Client: The target is acylphosphatase from Pseudomonadota.

Target sequence: MSTIVRQVTVQGRVQGVGYRAFVEYQAMKLDLEGWVRNRRDGSVEALFAGPAEAVAEIIARCRRGPSSARVTKLDEQPGSVDALDLRRPGERFSTLPTL

Starting minibinder: SNEVREIAAGLNELENEIEAMEEEIKFGNVSPWEPLEFFEIVFYALGKLYKRAKAEKHKKLIKKAERLMKILKKNIKEAEKMAKILEKLGIKPQ

Co-folded model of the target and the binder:
């Protein structure tokens, strides 16, 4: 199966509401690699790597978000495999420091 | 260190989210099944922070993570009990 890499930027009420924990949990459930982080502009940024159908599924879940969040916009674009190197050593999926 | 700061910030965020959900439950603003999903998600994230706190051997952060785990376990038990009562009454998840 081919692996794709997608990057998303999520806007709305998505910081301080468990959004990153939600994303990390969903990535675990779907066995995806990648990372998630807050941005100082209030958005959440994530990278997902894995089978196309699993990546599409986590992005759909990101559009919904947890009940505590309110997603107003999600921008999706191709990601770089090299960006996976930002993960913490030994983690398939990481929550990264705010950038 | 940056790692200790990040663990502390993560634990504080999870603590705030737990308190907010407890408030939603108290005021009846959620079904009993929403808290179960929420607490499962938070428990997973907390477990990762706990491991990181243990790796840093940071006693205060370890104790905070343990306290939050205890609170979550209590909340999960209460949500499970309420969901079971509703099932006996014929009320199903949406």

Consultant: All structures and binding outcomes here are computational estimates, and none has been measured.

Client: The first candidate puts E13W and E40Y into the binder. What happens to complex formation?

Consultant: It is predicted to be disfavoured. In the starting binder, E13 on helix 1 lies against target G16 and forms a salt bridge with target R20, while E40 on helix 2 hydrogen-bonds to target Y25. With bulky, neutral rings replacing both acids, the candidate has no reliable placement on the target. Losing the salt bridge may contribute, but the mutations cannot be judged separately.

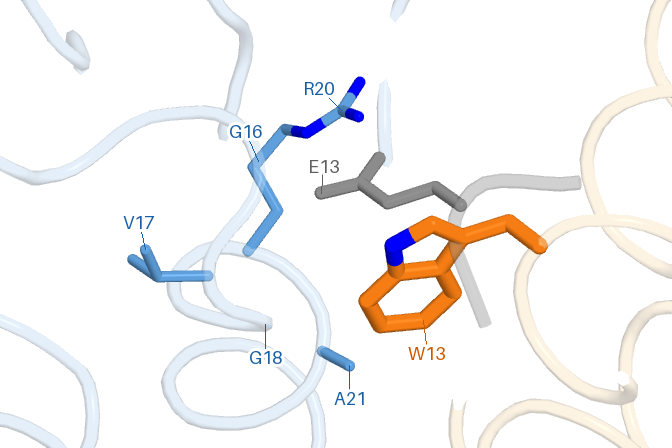
E13W near target G16, R20 and A21, with the old side chain in gray, the new one in orange and target residues in blue. In every panel, a dashed line is a polar contact in that particular model; the text goes by what most predictions agree on, which may be fewer bonds.

Client: Tighter or looser binding after E17K and E40D?

Consultant: Much looser than the start, by prediction. Binder E17, on helix 1, accepts a hydrogen bond from the backbone of target G18. Lysine cannot do that and reverses the charge, while aspartate at 40 has less reach toward target Y25. The modelled complex is too uncertain to show which change matters.

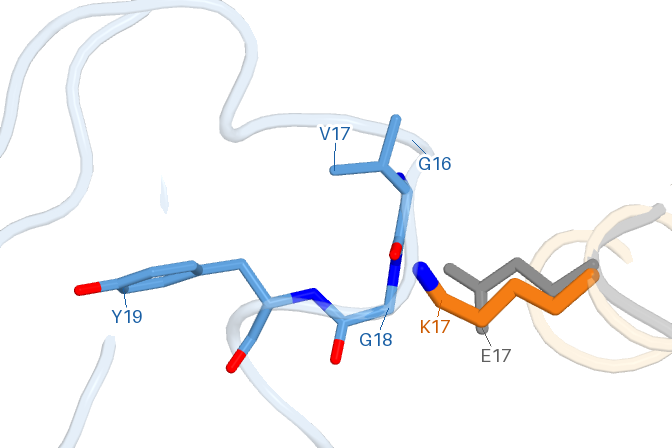
E17K near target G16, V17, G18 and Y19, with the variant overlaid on the earlier design's pose.

Client: Is A45W an upgrade?

Consultant: No, a predicted downgrade. Binder A45, on helix 2, rests against target A21. Tryptophan keeps that contact and also reaches target R20 and T95, while binder E34 settles against target S67. The added contacts don't explain the decline, though the large ring may disturb a close fit that suits a methyl group.

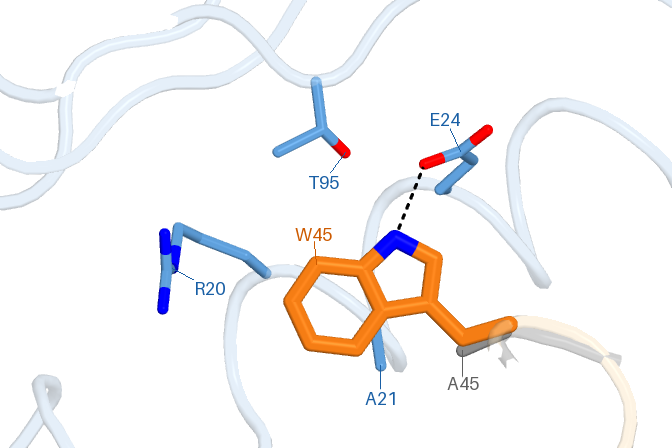
A45W beside target R20, A21, E24 and T95.

Client: What do E17T and E34N do to affinity?

Consultant: They leave predicted affinity about where it is. Threonine at 17 gives up the hydrogen bond to target G18 and only grazes that loop. On helix 2, binder E34 brushes target S67, whereas asparagine makes no lasting contact. The bond to G18 therefore seems dispensable, and the starting design remains the current lead.

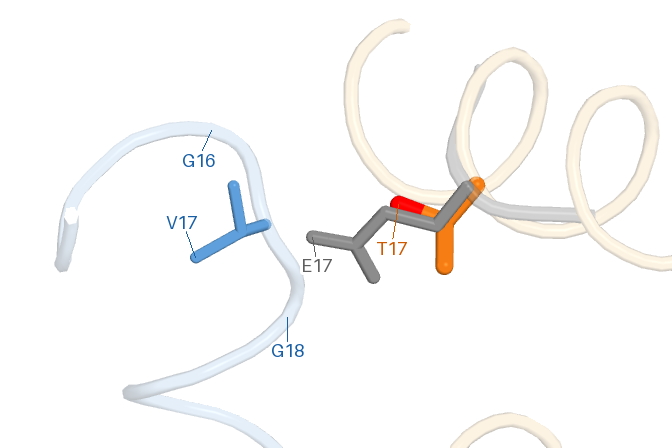
E17T beside target G16, V17 and G18.

Client: With E17N and I41R, does the binder become less sticky toward the target?

Consultant: Yes, it is predicted to be far less sticky, and no trustworthy bound arrangement emerges. Binder I41, on helix 2, sits against target A21, F22 and Y25, a largely nonpolar patch where burying arginine's charge should be costly. Since position 17 tolerates threonine, I41R is the likelier cause, but asparagine's effect near target G18 is not isolated.

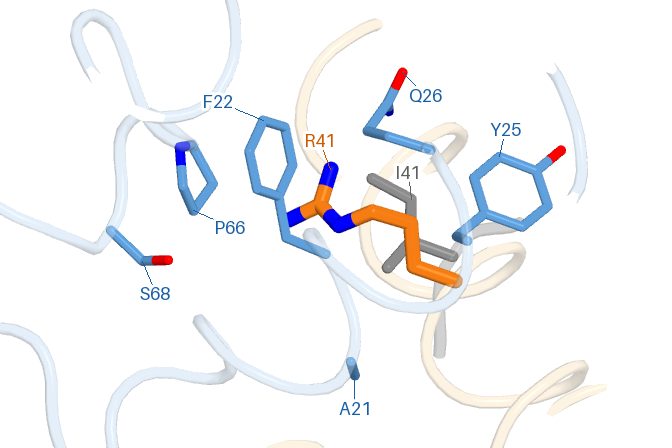
I41R among target residues including A21, F22 and Y25.

Client: Will the target be bound less tightly after E3S and Y44A?

Consultant: No, about equally tightly in the predictions. Serine at 3, on helix 1, loses a glancing contact with target R88. Binder Y44, on helix 2, spreads over target E24, Y25 and M28, while alanine reaches only Y25. Meanwhile, binder E17 gains contact with target G16, and binder E34 with target S67. Those gains may compensate, or the tyrosine may contribute less than its size suggests.

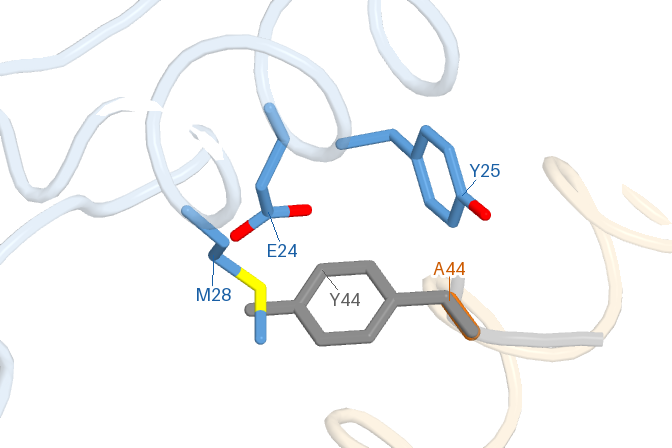
Y44A opposite target E24, Y25 and M28.

Client: How does F27K affect complex formation?

Consultant: It is predicted to leave it essentially unaffected. Position 27 on binder helix 1 has no persistent contact with the target as either phenylalanine or lysine, which probably explains why so large a chemical change makes so little difference.

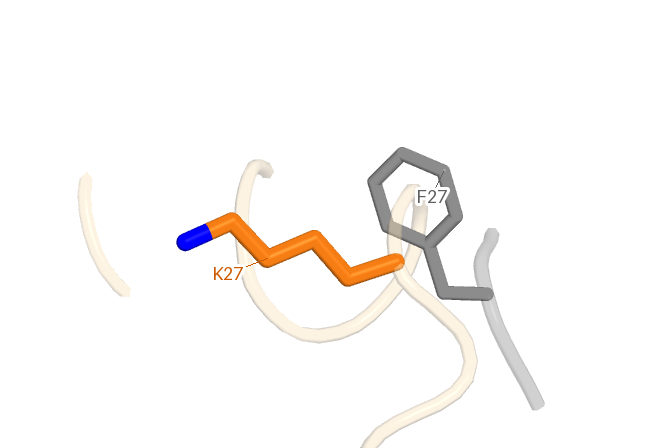
F27K, with no target residue near enough to be drawn.

Client: Tighter or looser with E3D and L14M?

Consultant: Neither, really, as modelled. Both mutations lie on helix 1. The shorter aspartate loses the faint touch on target R88. Methionine just reaches target A21, which leucine does not, but binder A45 loses its own contact with A21. These look like minor exchanges, and neither mutation is kept.

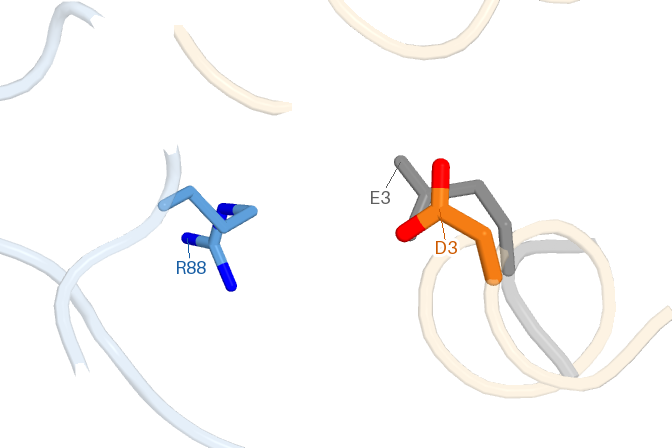
E3D near target R88.

Client: Is I41M an upgrade?

Consultant: No, more of a predicted sidegrade. Methionine covers the same target residues as isoleucine: A21, F22 and Y25. The patch apparently accepts different nonpolar shapes, with no evident reward for a longer, more flexible chain.

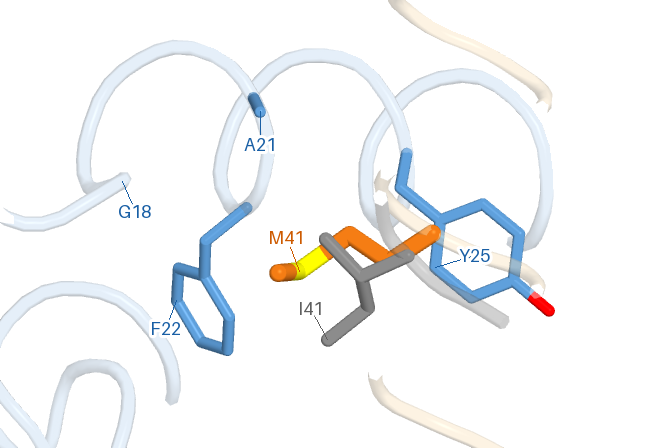
I41M beside target G18, A21, F22 and Y25.

Client: What do E3Q and R52Y do to affinity?

Consultant: Computed affinity hardly moves. Binder R52, on helix 2, lies against target R88, bringing positive charges together. Tyrosine keeps the contact without that repulsion and hydrogen-bonds to target E91, while binder Q3 hydrogen-bonds to target R88. This chemistry looks favourable, so the contacts don't explain the flat result. The starting design is still the current lead.

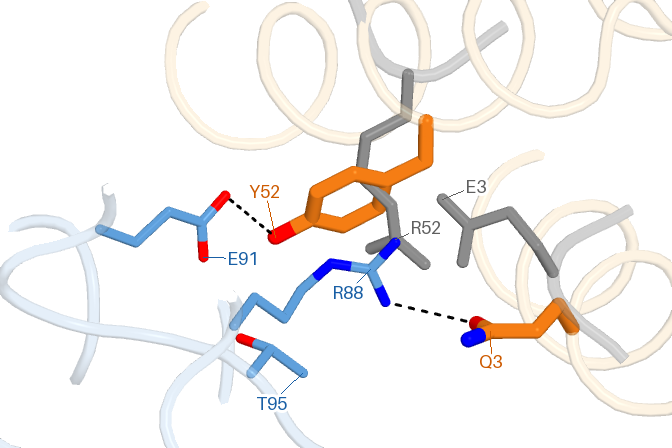
R52Y and E3Q near target R88, E91 and T95.

Client: Does the candidate with E13H and R52E become less sticky?

Consultant: Yes, it is expected to be much less sticky. Glutamate at 52 might attract target R88, but target E91 is also nearby and could repel it. Histidine at 13 is mostly neutral and a poor substitute in the salt bridge with target R20. This candidate cannot be placed with confidence, but it shares the loss of that acid with the E13W candidate, which hints that the charge matters.

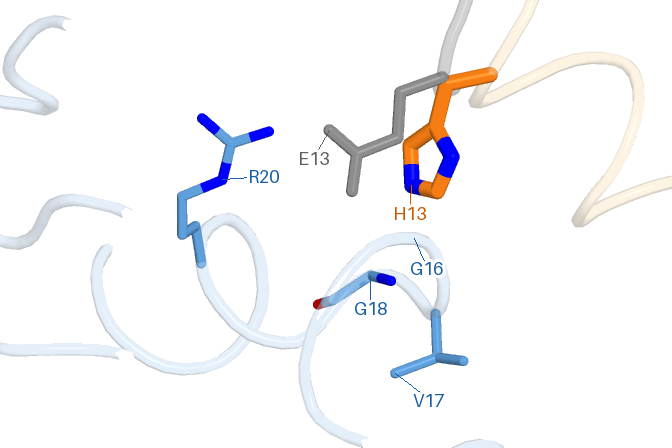
E13H beside target G16, V17, G18 and R20.

Client: Will the target be bound less tightly after E34D?

Consultant: No, more tightly, according to the prediction. Where glutamate only skims target S67, aspartate sits against it and forms a hydrogen bond. Binder E17 also gains contact with target G16. The shorter acid seems to position its carboxylate better. Similarly sized asparagine makes no such bond in the candidate with E17T, so charge may matter along with length. The E34D candidate becomes the current lead.

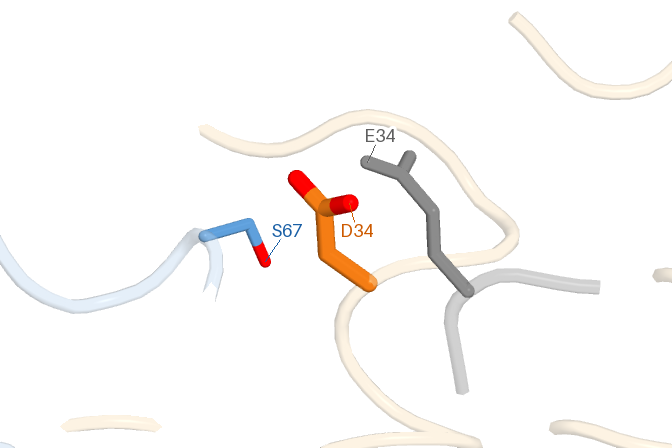
E34D beside target S67.

Client: What happens to complex formation when E13D and I41P are added to that lead?

Consultant: It is predicted to be strongly favoured. Aspartate at 13 preserves the salt bridge with target R20, and proline at 41 occupies the same patch of target A21, F22 and Y25. Binder E17 loses its hydrogen bond to target G18, and binder D34 packs less closely on target S67 while keeping its hydrogen bond.

These contacts don't account for so large a gain. Proline is compact and rigid and often bends a helix, so it might adjust how helix 2 meets the target, but neither mutation can be credited alone. Both join E34D in the current lead.

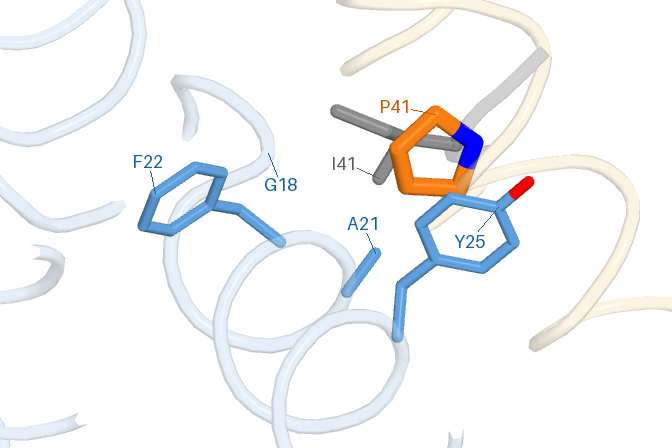
I41P beside target G18, A21, F22 and Y25.

Client: Tighter or looser after E6F and D34H?

Consultant: Far looser than the current lead, as computed. In the lead, binder E6 on helix 1 forms a salt bridge with target R88 and leans on target P97. Phenylalanine touches both but cannot pair charges. Histidine at 34 contacts target S67 without aspartate's hydrogen bond. Elsewhere, binder E37 loses contact with target P66, and binder R52 gains a salt bridge with target E91. The lost polar interactions plausibly drive the decline, in unknown shares.

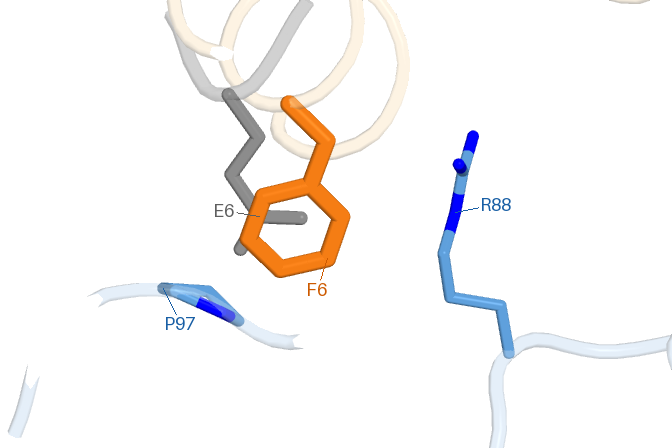
E6F near target R88 and P97.

Client: Is L72A an upgrade?

Consultant: Yes, a predicted upgrade. Position 72 is on binder helix 3, and neither leucine nor alanine there holds a contact with the target. The new contact is elsewhere, between binder E17 and target V17. A smaller side chain might let the helices settle differently, but that is only an inference. L72A is carried into the current lead.

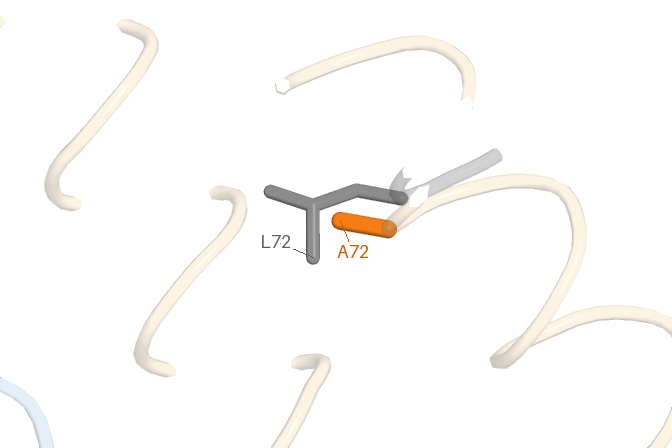
L72A, with no target residue close enough to show.

Client: What does F27K do to affinity in this background?

Consultant: It leaves predicted affinity about the same, as it does in the starting design. Neither side chain engages the target steadily, and the current lead keeps its phenylalanine.

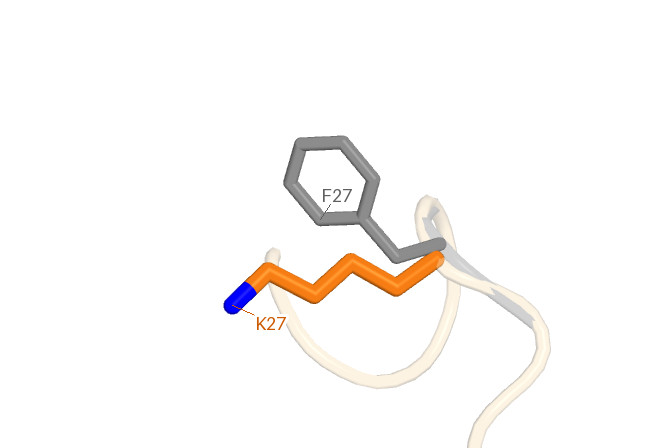
F27K, with no target residue within drawing range.

Client: With E78K, does the binder become less sticky?

Consultant: No, it is modelled as about equally sticky. This reverses a charge on binder helix 3, where neither residue has a stable partner on the target, so there is presumably little to gain or lose. The mutation is not kept.

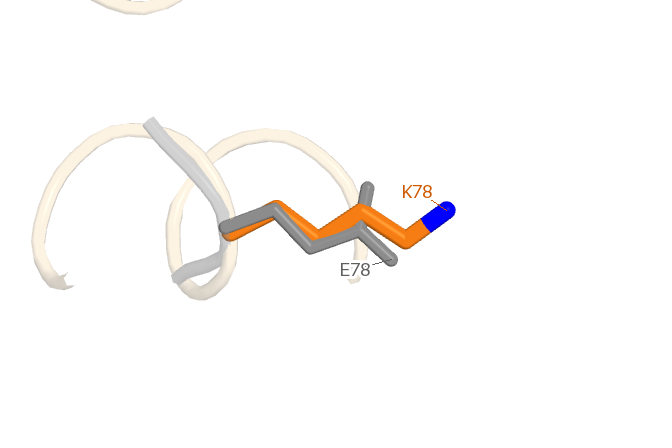
E78K, with no target residue close enough to appear.

Client: Which candidate ranks best overall?

Consultant: The one carrying E13D, E34D, I41P and L72A. It is predicted to bind far better than the starting design, and its interface is modelled with confidence.

Its sequence: SNEVREIAAGLNDLENEIEAMEEEIKFGNVSPWDPLEFFEPVFYALGKLYKRAKAEKHKKLIKKAERLMKIAKKNIKEAEKMAKILEKLGIKPQ

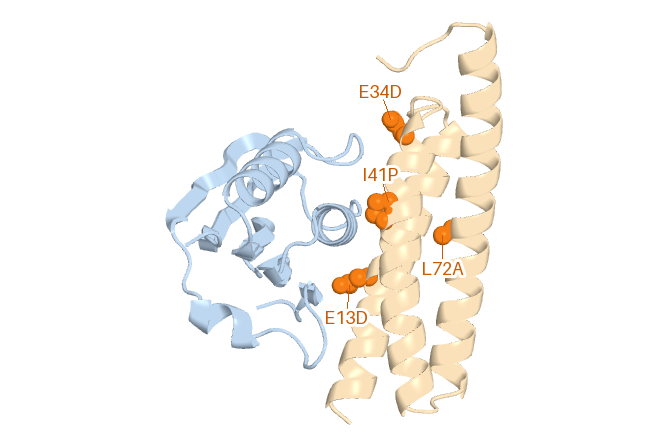
The whole final complex, with the target in pale blue, the binder in pale orange and the side chains that differ from the start as orange spheres.

Client: What does this target want from a binder?

Consultant: The predictions favour a nonpolar centre surrounded by well-placed acids on helices 1 and 2. At the centre, binder position 41 covers target A21, F22 and Y25. Isoleucine and methionine fare alike there, and the best design has proline, introduced together with D13. Binder E40 and Y44 also lie against target Y25, though the large ring at 44 appears replaceable.

Around that centre, the favoured binder has an acid at 13 for target R20, glutamate at 6 for target R88 and aspartate at 34 for target S67. Of these, only D34 is supported by a single mutation. In the best model, binder E37 also hydrogen-bonds to target S67, and binder K48 pairs with target E24 and E91 while bonding to the backbone of target F93. Binder E17 pairs with target R20 and again bonds to target G18, although threonine is tolerated in the starting background. Away from the interface, alanine is preferred to leucine at binder position 72.

The predictions argue against tryptophan at binder position 45 and, with less certainty because the mutations come in pairs, against arginine at 41, lysine at 17, losing the acid at 6 or 13, or histidine at 34. Extra contacts alone are a poor guide to predicted binding on this surface.